# Side-chain substitutions in a minibinder against Bacillus cereus YunG

The starting design is a helical minibinder of 72 residues, modelled with its first and third helices lying against YunG from Bacillus cereus.

Target sequence: MNLIKRKRIYEALIKSWSIETSSKWTLENPAKGQCGVTALVVQDICGGKINKTKFGEEWHFYNLIDGKVFDFTETQFNEEVNYMGVKSNREEALADTNKTQYSILKEKIMKEFKLSFDS

Starting binder sequence: DALAALDDDELMKLTARIYRLVRRLVGRLFKRLGITPAQRESGSSKSLRELSFRIAWRAAEYVRRQRRRAAQ

On binder helix 1, M12 lies among target L3, R6, K7 and Y10, while D9 and K13 form salt bridges with target R6 and E74, respectively. Binder R20 hydrogen-bonds to the target backbone at E28 and T75. Helix 2 reaches target L27 through R40. On helix 3, F53 covers target K7, Y10, E11 and I14, and W57 rests against target L3 and K7.

All structures and effects on binding described here come from a structure prediction model, so they are presumably reasonable guesses but have not been measured. Each step modifies the running best, and residues belong to the binder unless assigned to the target.

## 1. R23M+V26I+K46P

With R23M+V26I+K46P the modelled interface improves, and this variant becomes the running best. M23 keeps the arginine's contact with target L27, plausibly offering the leucine a better, nonpolar partner. Position 26 has no lasting target contact before or after. P46 stays against target K15 but gives up the lysine's salt bridge to target E112. The individual contributions cannot be separated.

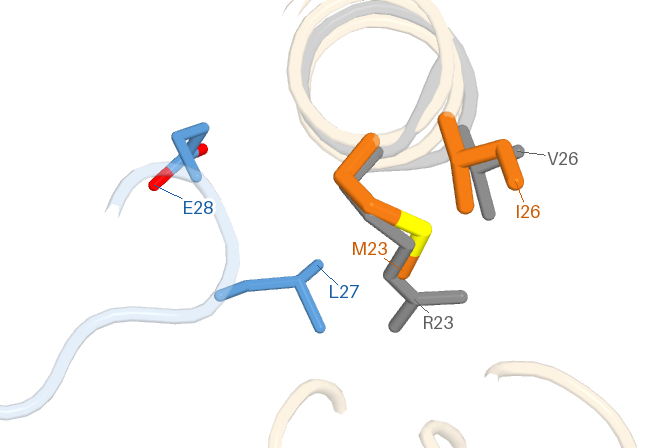
R23M and V26I near target L27 and E28, with old side chains in gray, new ones in orange and target residues in blue. Throughout, dashed lines are the polar contacts of just the one model drawn; only those that persist from model to model count as bonds in the text.

## 2. M12D+P46E

The modelled interface deteriorates sharply under M12D+P46E, and the pair is discarded. M12 previously met target L3, R6 and Y10, and P46 met target K15, but the binder can no longer be placed reliably. Burying a carboxylate in place of methionine is a plausible cost, although no dependable contacts are available to support this.

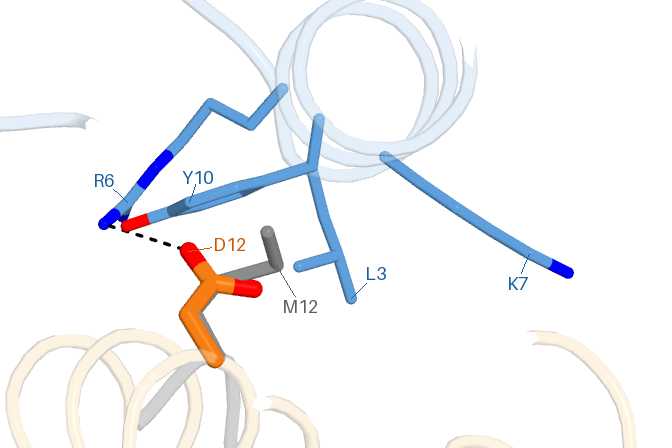
M12D with target L3, R6, K7 and Y10.

## 3. M12Q+R54A

M12Q+R54A makes the modelled interface deteriorate and is not retained. Q12 keeps target R6 and Y10, exchanges target L3 for F72, and hydrogen-bonds to the backbone of target D71. On helix 3, alanine removes the salt bridge between R54 and target E11. Either that loss or the greater polarity at position 12 could outweigh the new contacts.

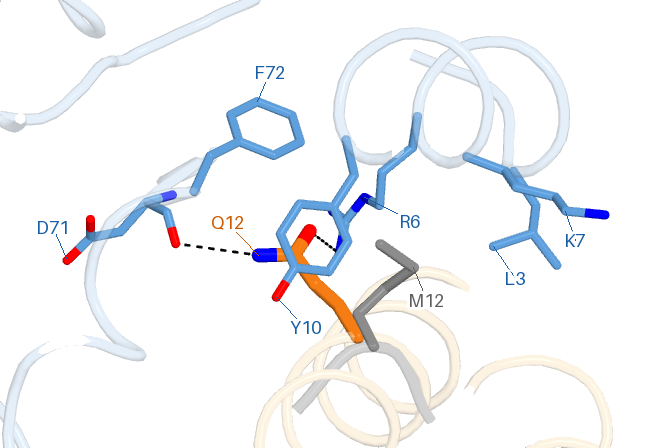
M12Q with target L3, R6, K7, Y10, D71 and F72.

## 4. R40Q+E41Q

R40Q+E41Q, on helix 2, improves the modelled interface and is carried forward. Q40 grazes target L27, where R40 no longer had a stable contact. E41 met only target W25, whereas Q41 also reaches target S18 and I19. Neutral amides may settle against these partly hydrophobic loops more easily than charged groups do. Elsewhere, R24 gains a salt bridge to target E28.

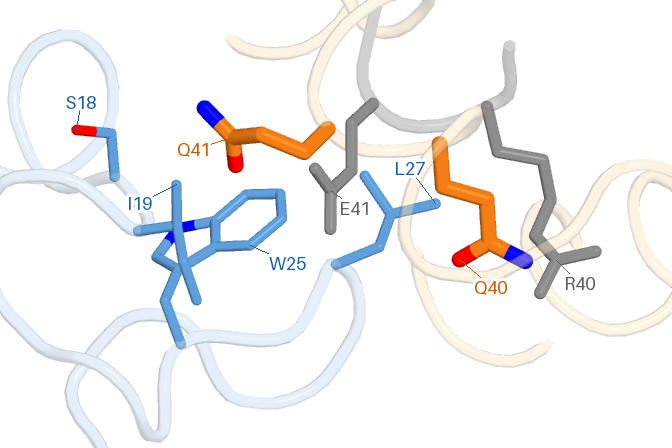
R40Q and E41Q with target S18, I19, W25 and L27.

## 5. K13R+Q40F

After K13R+Q40F the modelled interface deteriorates, so the running best stands. F40 makes fuller contact with target L27, but R13 touches target E74 without the lysine's salt bridge, and the bridge from R24 to target E28 also disappears. The added hydrophobic contact apparently fails to compensate.

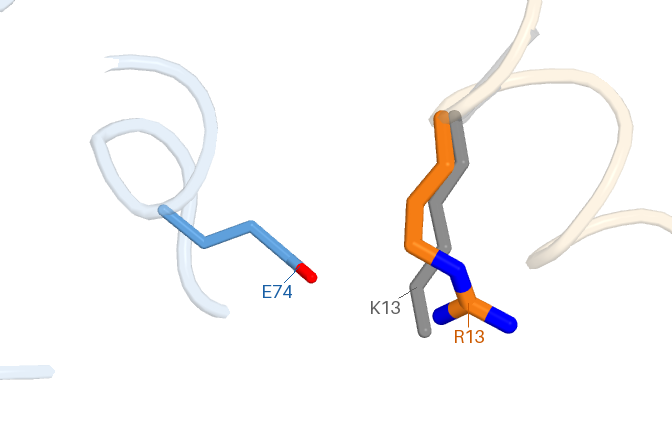
K13R with target E74.

## 6. Q40W+Q41W+F53N

Q40W+Q41W+F53N causes a large deterioration of the modelled interface and is rejected. F53 spanned target K7, Y10, E11 and I14, while N53 offers only a hydrogen bond to target E11. W40 lies against target L27, and W41 keeps target W25 but loses S18 and I19. Removing the aromatic cover from the target helix is probably costly, though the tryptophans may share the blame.

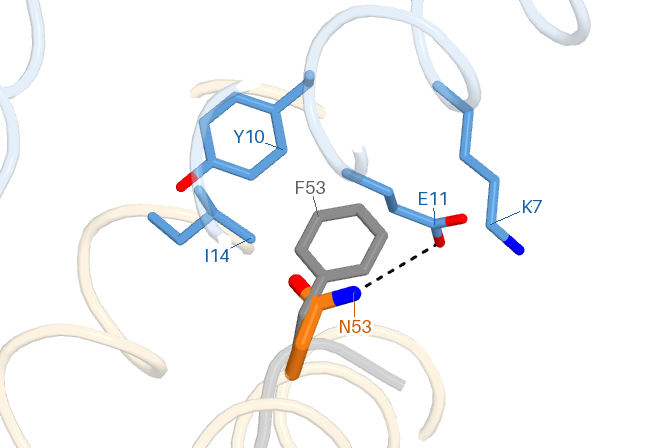
F53N with target K7, Y10, E11 and I14.

## 7. S44V+E50V

The modelled interface improves with S44V+E50V, and both valines enter the running best. In a binder loop, V44 turns a marginal contact with target L27 into a firm one. E50 had a salt bridge to target K15 but sat near the like charge of target E11; V50 fits against both and adds target I14. Relief of repulsion and better nonpolar contact may explain the gain, which comes despite R49 losing its hydrogen bonds to the backbone of target I14 and K15.

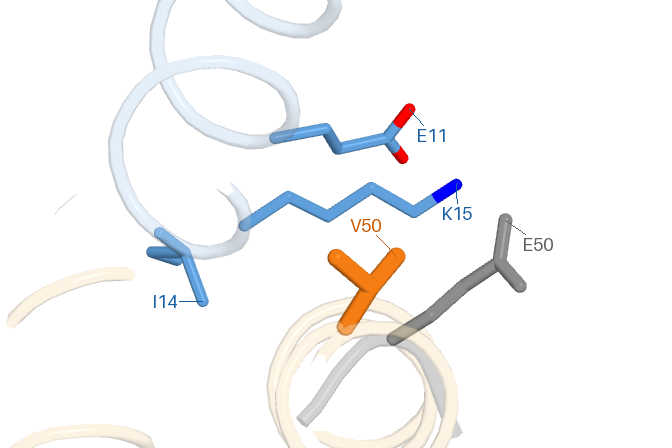
E50V with target E11, I14 and K15.

## 8. A38R+S47E

A38R+S47E leaves the modelled interface essentially unchanged and is not adopted. Where alanine only brushed target I19, R38 lies against it and forms a salt bridge to target E20. Position 47 stays at the fringe of target K15. An exposed ion pair may add little because water already solvates both charges well.

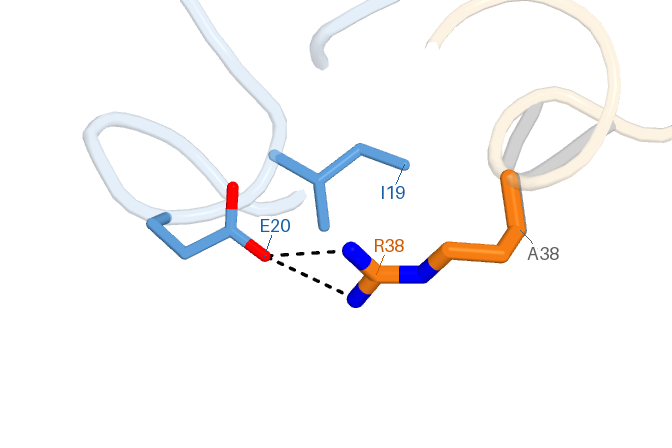
A38R with target I19 and E20.

## 9. R24E+P46A+R54E

Under R24E+P46A+R54E the modelled interface deteriorates, and the variant is dropped. E24 loses the arginine's hydrogen bond to target N78, and A46 largely withdraws from target K15. Reversing the charge at position 54 gains a salt bridge to target K7 but replaces the one to target E11 with a like-charge approach. Any of these changes could contribute.

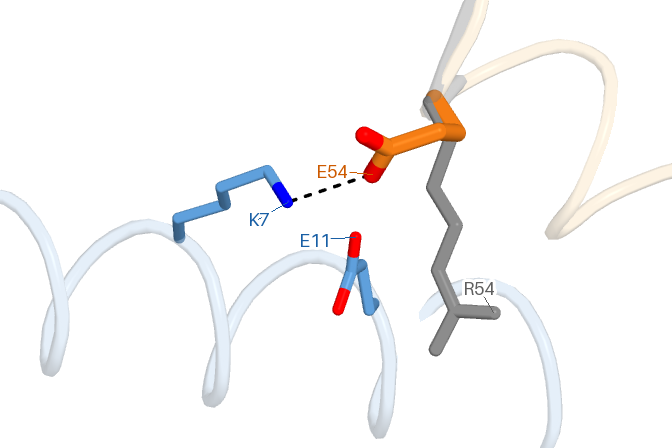
R54E with target K7 and E11.

## 10. M12F+R24E

M12F+R24E improves the modelled interface, giving a new running best. F12 retains target R6 and Y10 and adds target F72. Further along helix 1, A16 meets target Y10 and R17 hydrogen-bonds to the backbone of target F77. E24 loses the bond to target N78 and sits near the like charge of target E28. The phenylalanine, with its aromatic neighbours, is therefore the likelier source of the gain, though it is not tested alone.

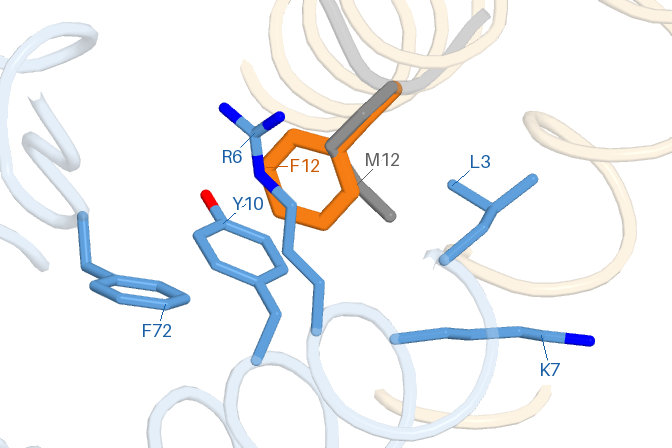
M12F with target L3, R6, K7, Y10 and F72.

## 11. K13R+R54E

The modelled interface deteriorates with K13R+R54E, and neither is kept. K13 only skimmed target R6 and E74, and R13 has no persistent contact. E54 again pairs with target K7 at the price of facing target E11. The contacts that F12, A16 and R17 gained in step 10 also vanish, suggesting that the effect spreads beyond the substituted sites.

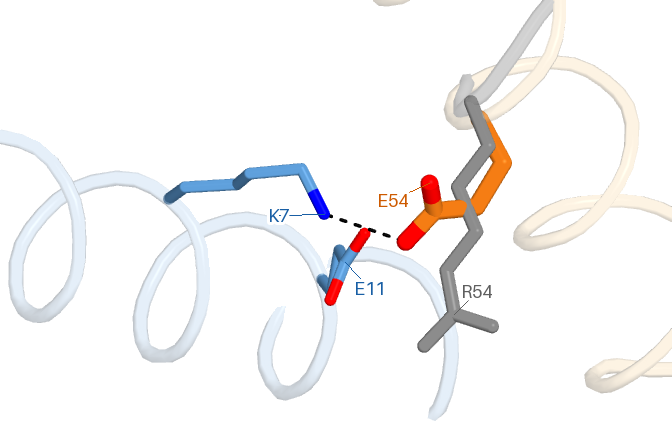
R54E beside target K7 and E11.

## 12. A38R+R54E

When A38R+R54E is introduced, the modelled interface deteriorates and the running best is retained. R38 engages target I19 and E20 as in step 8, while E54 trades the salt bridge to target E11 for one to target K7. Because A38R earlier belonged to a neutral pair, suspicion falls on the acid placed beside target E11.

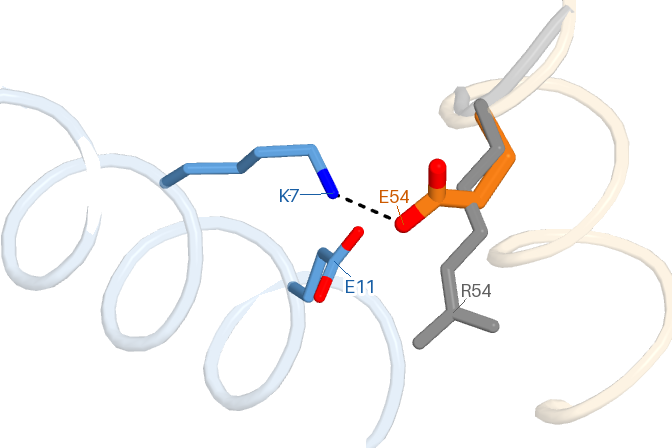
R54E shown with target K7 and E11.

## 13. M23Q+W57Q

With M23Q+W57Q the modelled interface holds about level, and the running best stays. Q23 contacts target L27 as methionine did. Q57 keeps target K7 but loses target L3, while F12 gains contact with target K7 and E61 forms a salt bridge to it. The two positions appear tolerant, although opposing effects could be cancelling.

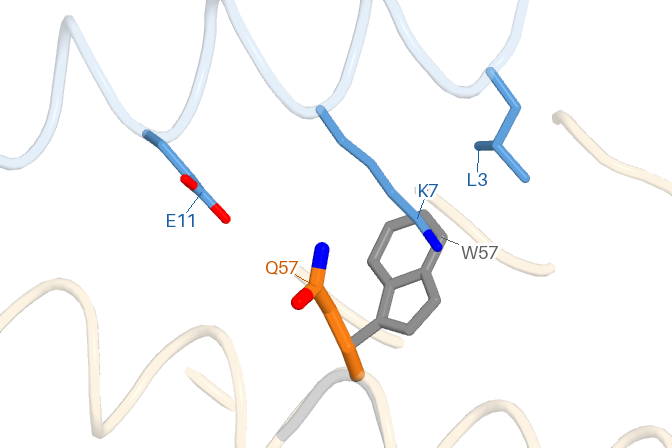
W57Q with target L3, K7 and E11.

## 14. F53W+R54N

F53W+R54N leads the modelled interface to deteriorate and is set aside. W53 keeps target Y10 and I14 and reaches target T75, but leaves target K7 and E11. N54 hydrogen-bonds to those last two residues, replacing the arginine's salt bridge. F12, A16 and R17 again lose their step 10 contacts. The larger ring may displace helix 1, or the missing charge may be responsible.

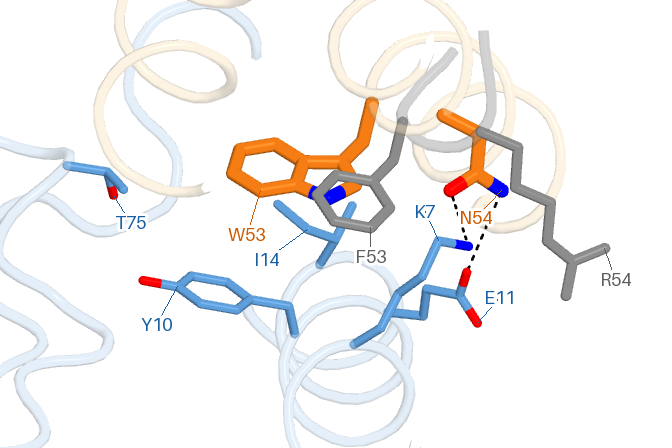
F53W and R54N with target K7, Y10, E11, I14 and T75.

## 15. D9H+F12Y+P37V

Following D9H+F12Y+P37V, the modelled interface deteriorates markedly, and all three are discarded. H9 exchanges the salt bridge with target R6 for a hydrogen bond to target E74. Y12 loses target F72, perhaps because its hydroxyl fits poorly there. V37 sits more firmly against target I19 and W25, but R17 and R20 lose their bonds to the backbone of target F77 and E28, respectively. No single cause can be assigned.

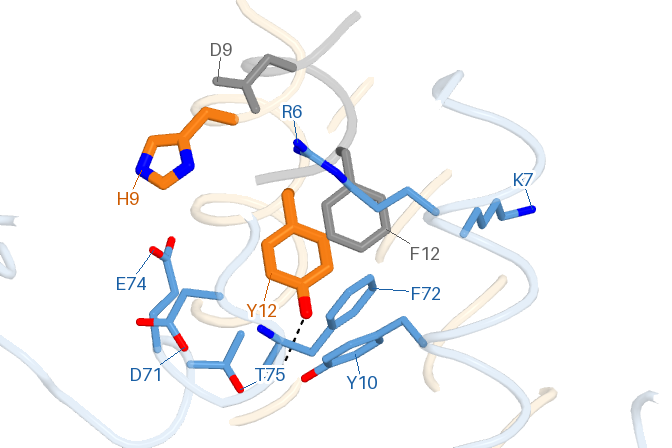
F12Y and D9H with target R6, K7, Y10, D71, F72, E74 and T75.

## 16. F12M+E24P

F12M+E24P brings a steep deterioration of the modelled interface and is not carried forward. M12 loses target F72 while gaining target K7, and P24 scarcely reaches target E28. The bonds from R17 and R20 to the backbone of target F77 and E28 disappear. Since earlier running bests accommodated M12, the size of the loss suggests that proline, which lacks a backbone amide hydrogen, disturbs helix 1.

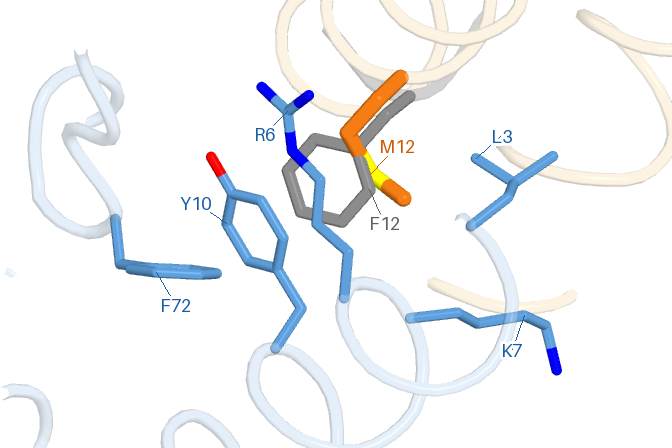
F12M with target L3, R6, K7, Y10 and F72.

## 17. K13R+Y19F

K13R+Y19F makes no appreciable difference to the modelled interface and is not adopted. R13 forms a salt bridge to target E74, which the lysine only grazed. F19 meets target I14 as tyrosine did, suggesting that the hydroxyl is dispensable.

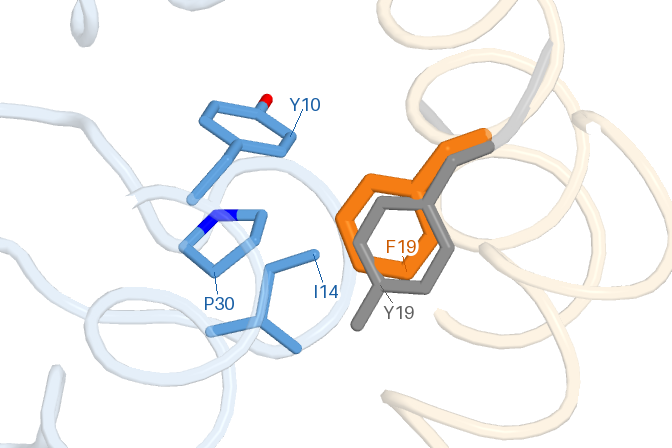
Y19F with target Y10, I14 and P30.

## The final design and what the target favors

The best design overall is that of step 10, carrying M12F+R23M+R24E+V26I+R40Q+E41Q+S44V+K46P+E50V. Its interface is predicted with confidence and is greatly improved over the starting model.

Final binder sequence: DALAALDDDELFKLTARIYRLVMELIGRLFKRLGITPAQQQSGVSPSLRVLSFRIAWRAAEYVRRQRRRAAQ

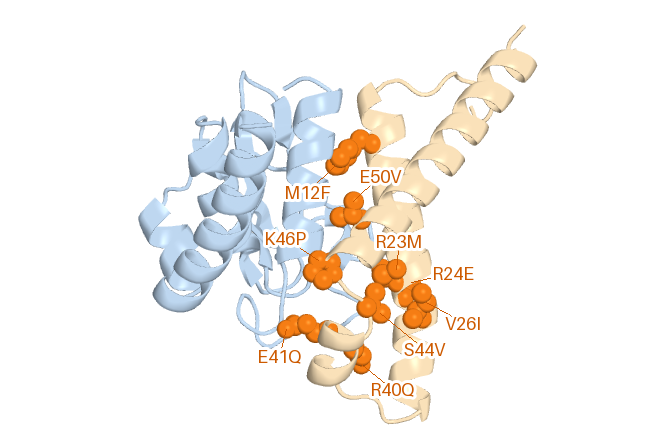
The final complex, with the target in pale blue, the binder in pale orange and side chains that differ from the start as orange spheres.

Because substitutions always come in groups, preferences at single positions remain inferences. The predictions favor a nonpolar centre, with phenylalanine at binder position 12 against target R6, Y10 and F72, phenylalanine at 53 across target K7, Y10, E11 and I14, and valine at 50 beside target I14. Around target L27 they favor the hydrophobic I26, F30 and V44, with either methionine or glutamine at 23. Neutral glutamines at 40 and 41 suit the target loops bearing I19, W25 and L27.

Among polar contacts, the favored model pairs R54 with target E11 and D9 with target R6, while R17, R20 and R49 hydrogen-bond to the target backbone. Every variant that replaces R54 fares worse, whereas added salt bridges from positions 13 and 38 bring no evident predicted benefit. The predictions also disfavor variants with aspartate, glutamine or tyrosine at 12, asparagine or tryptophan at 53, large aromatics at 40, or proline at 24 within helix 1.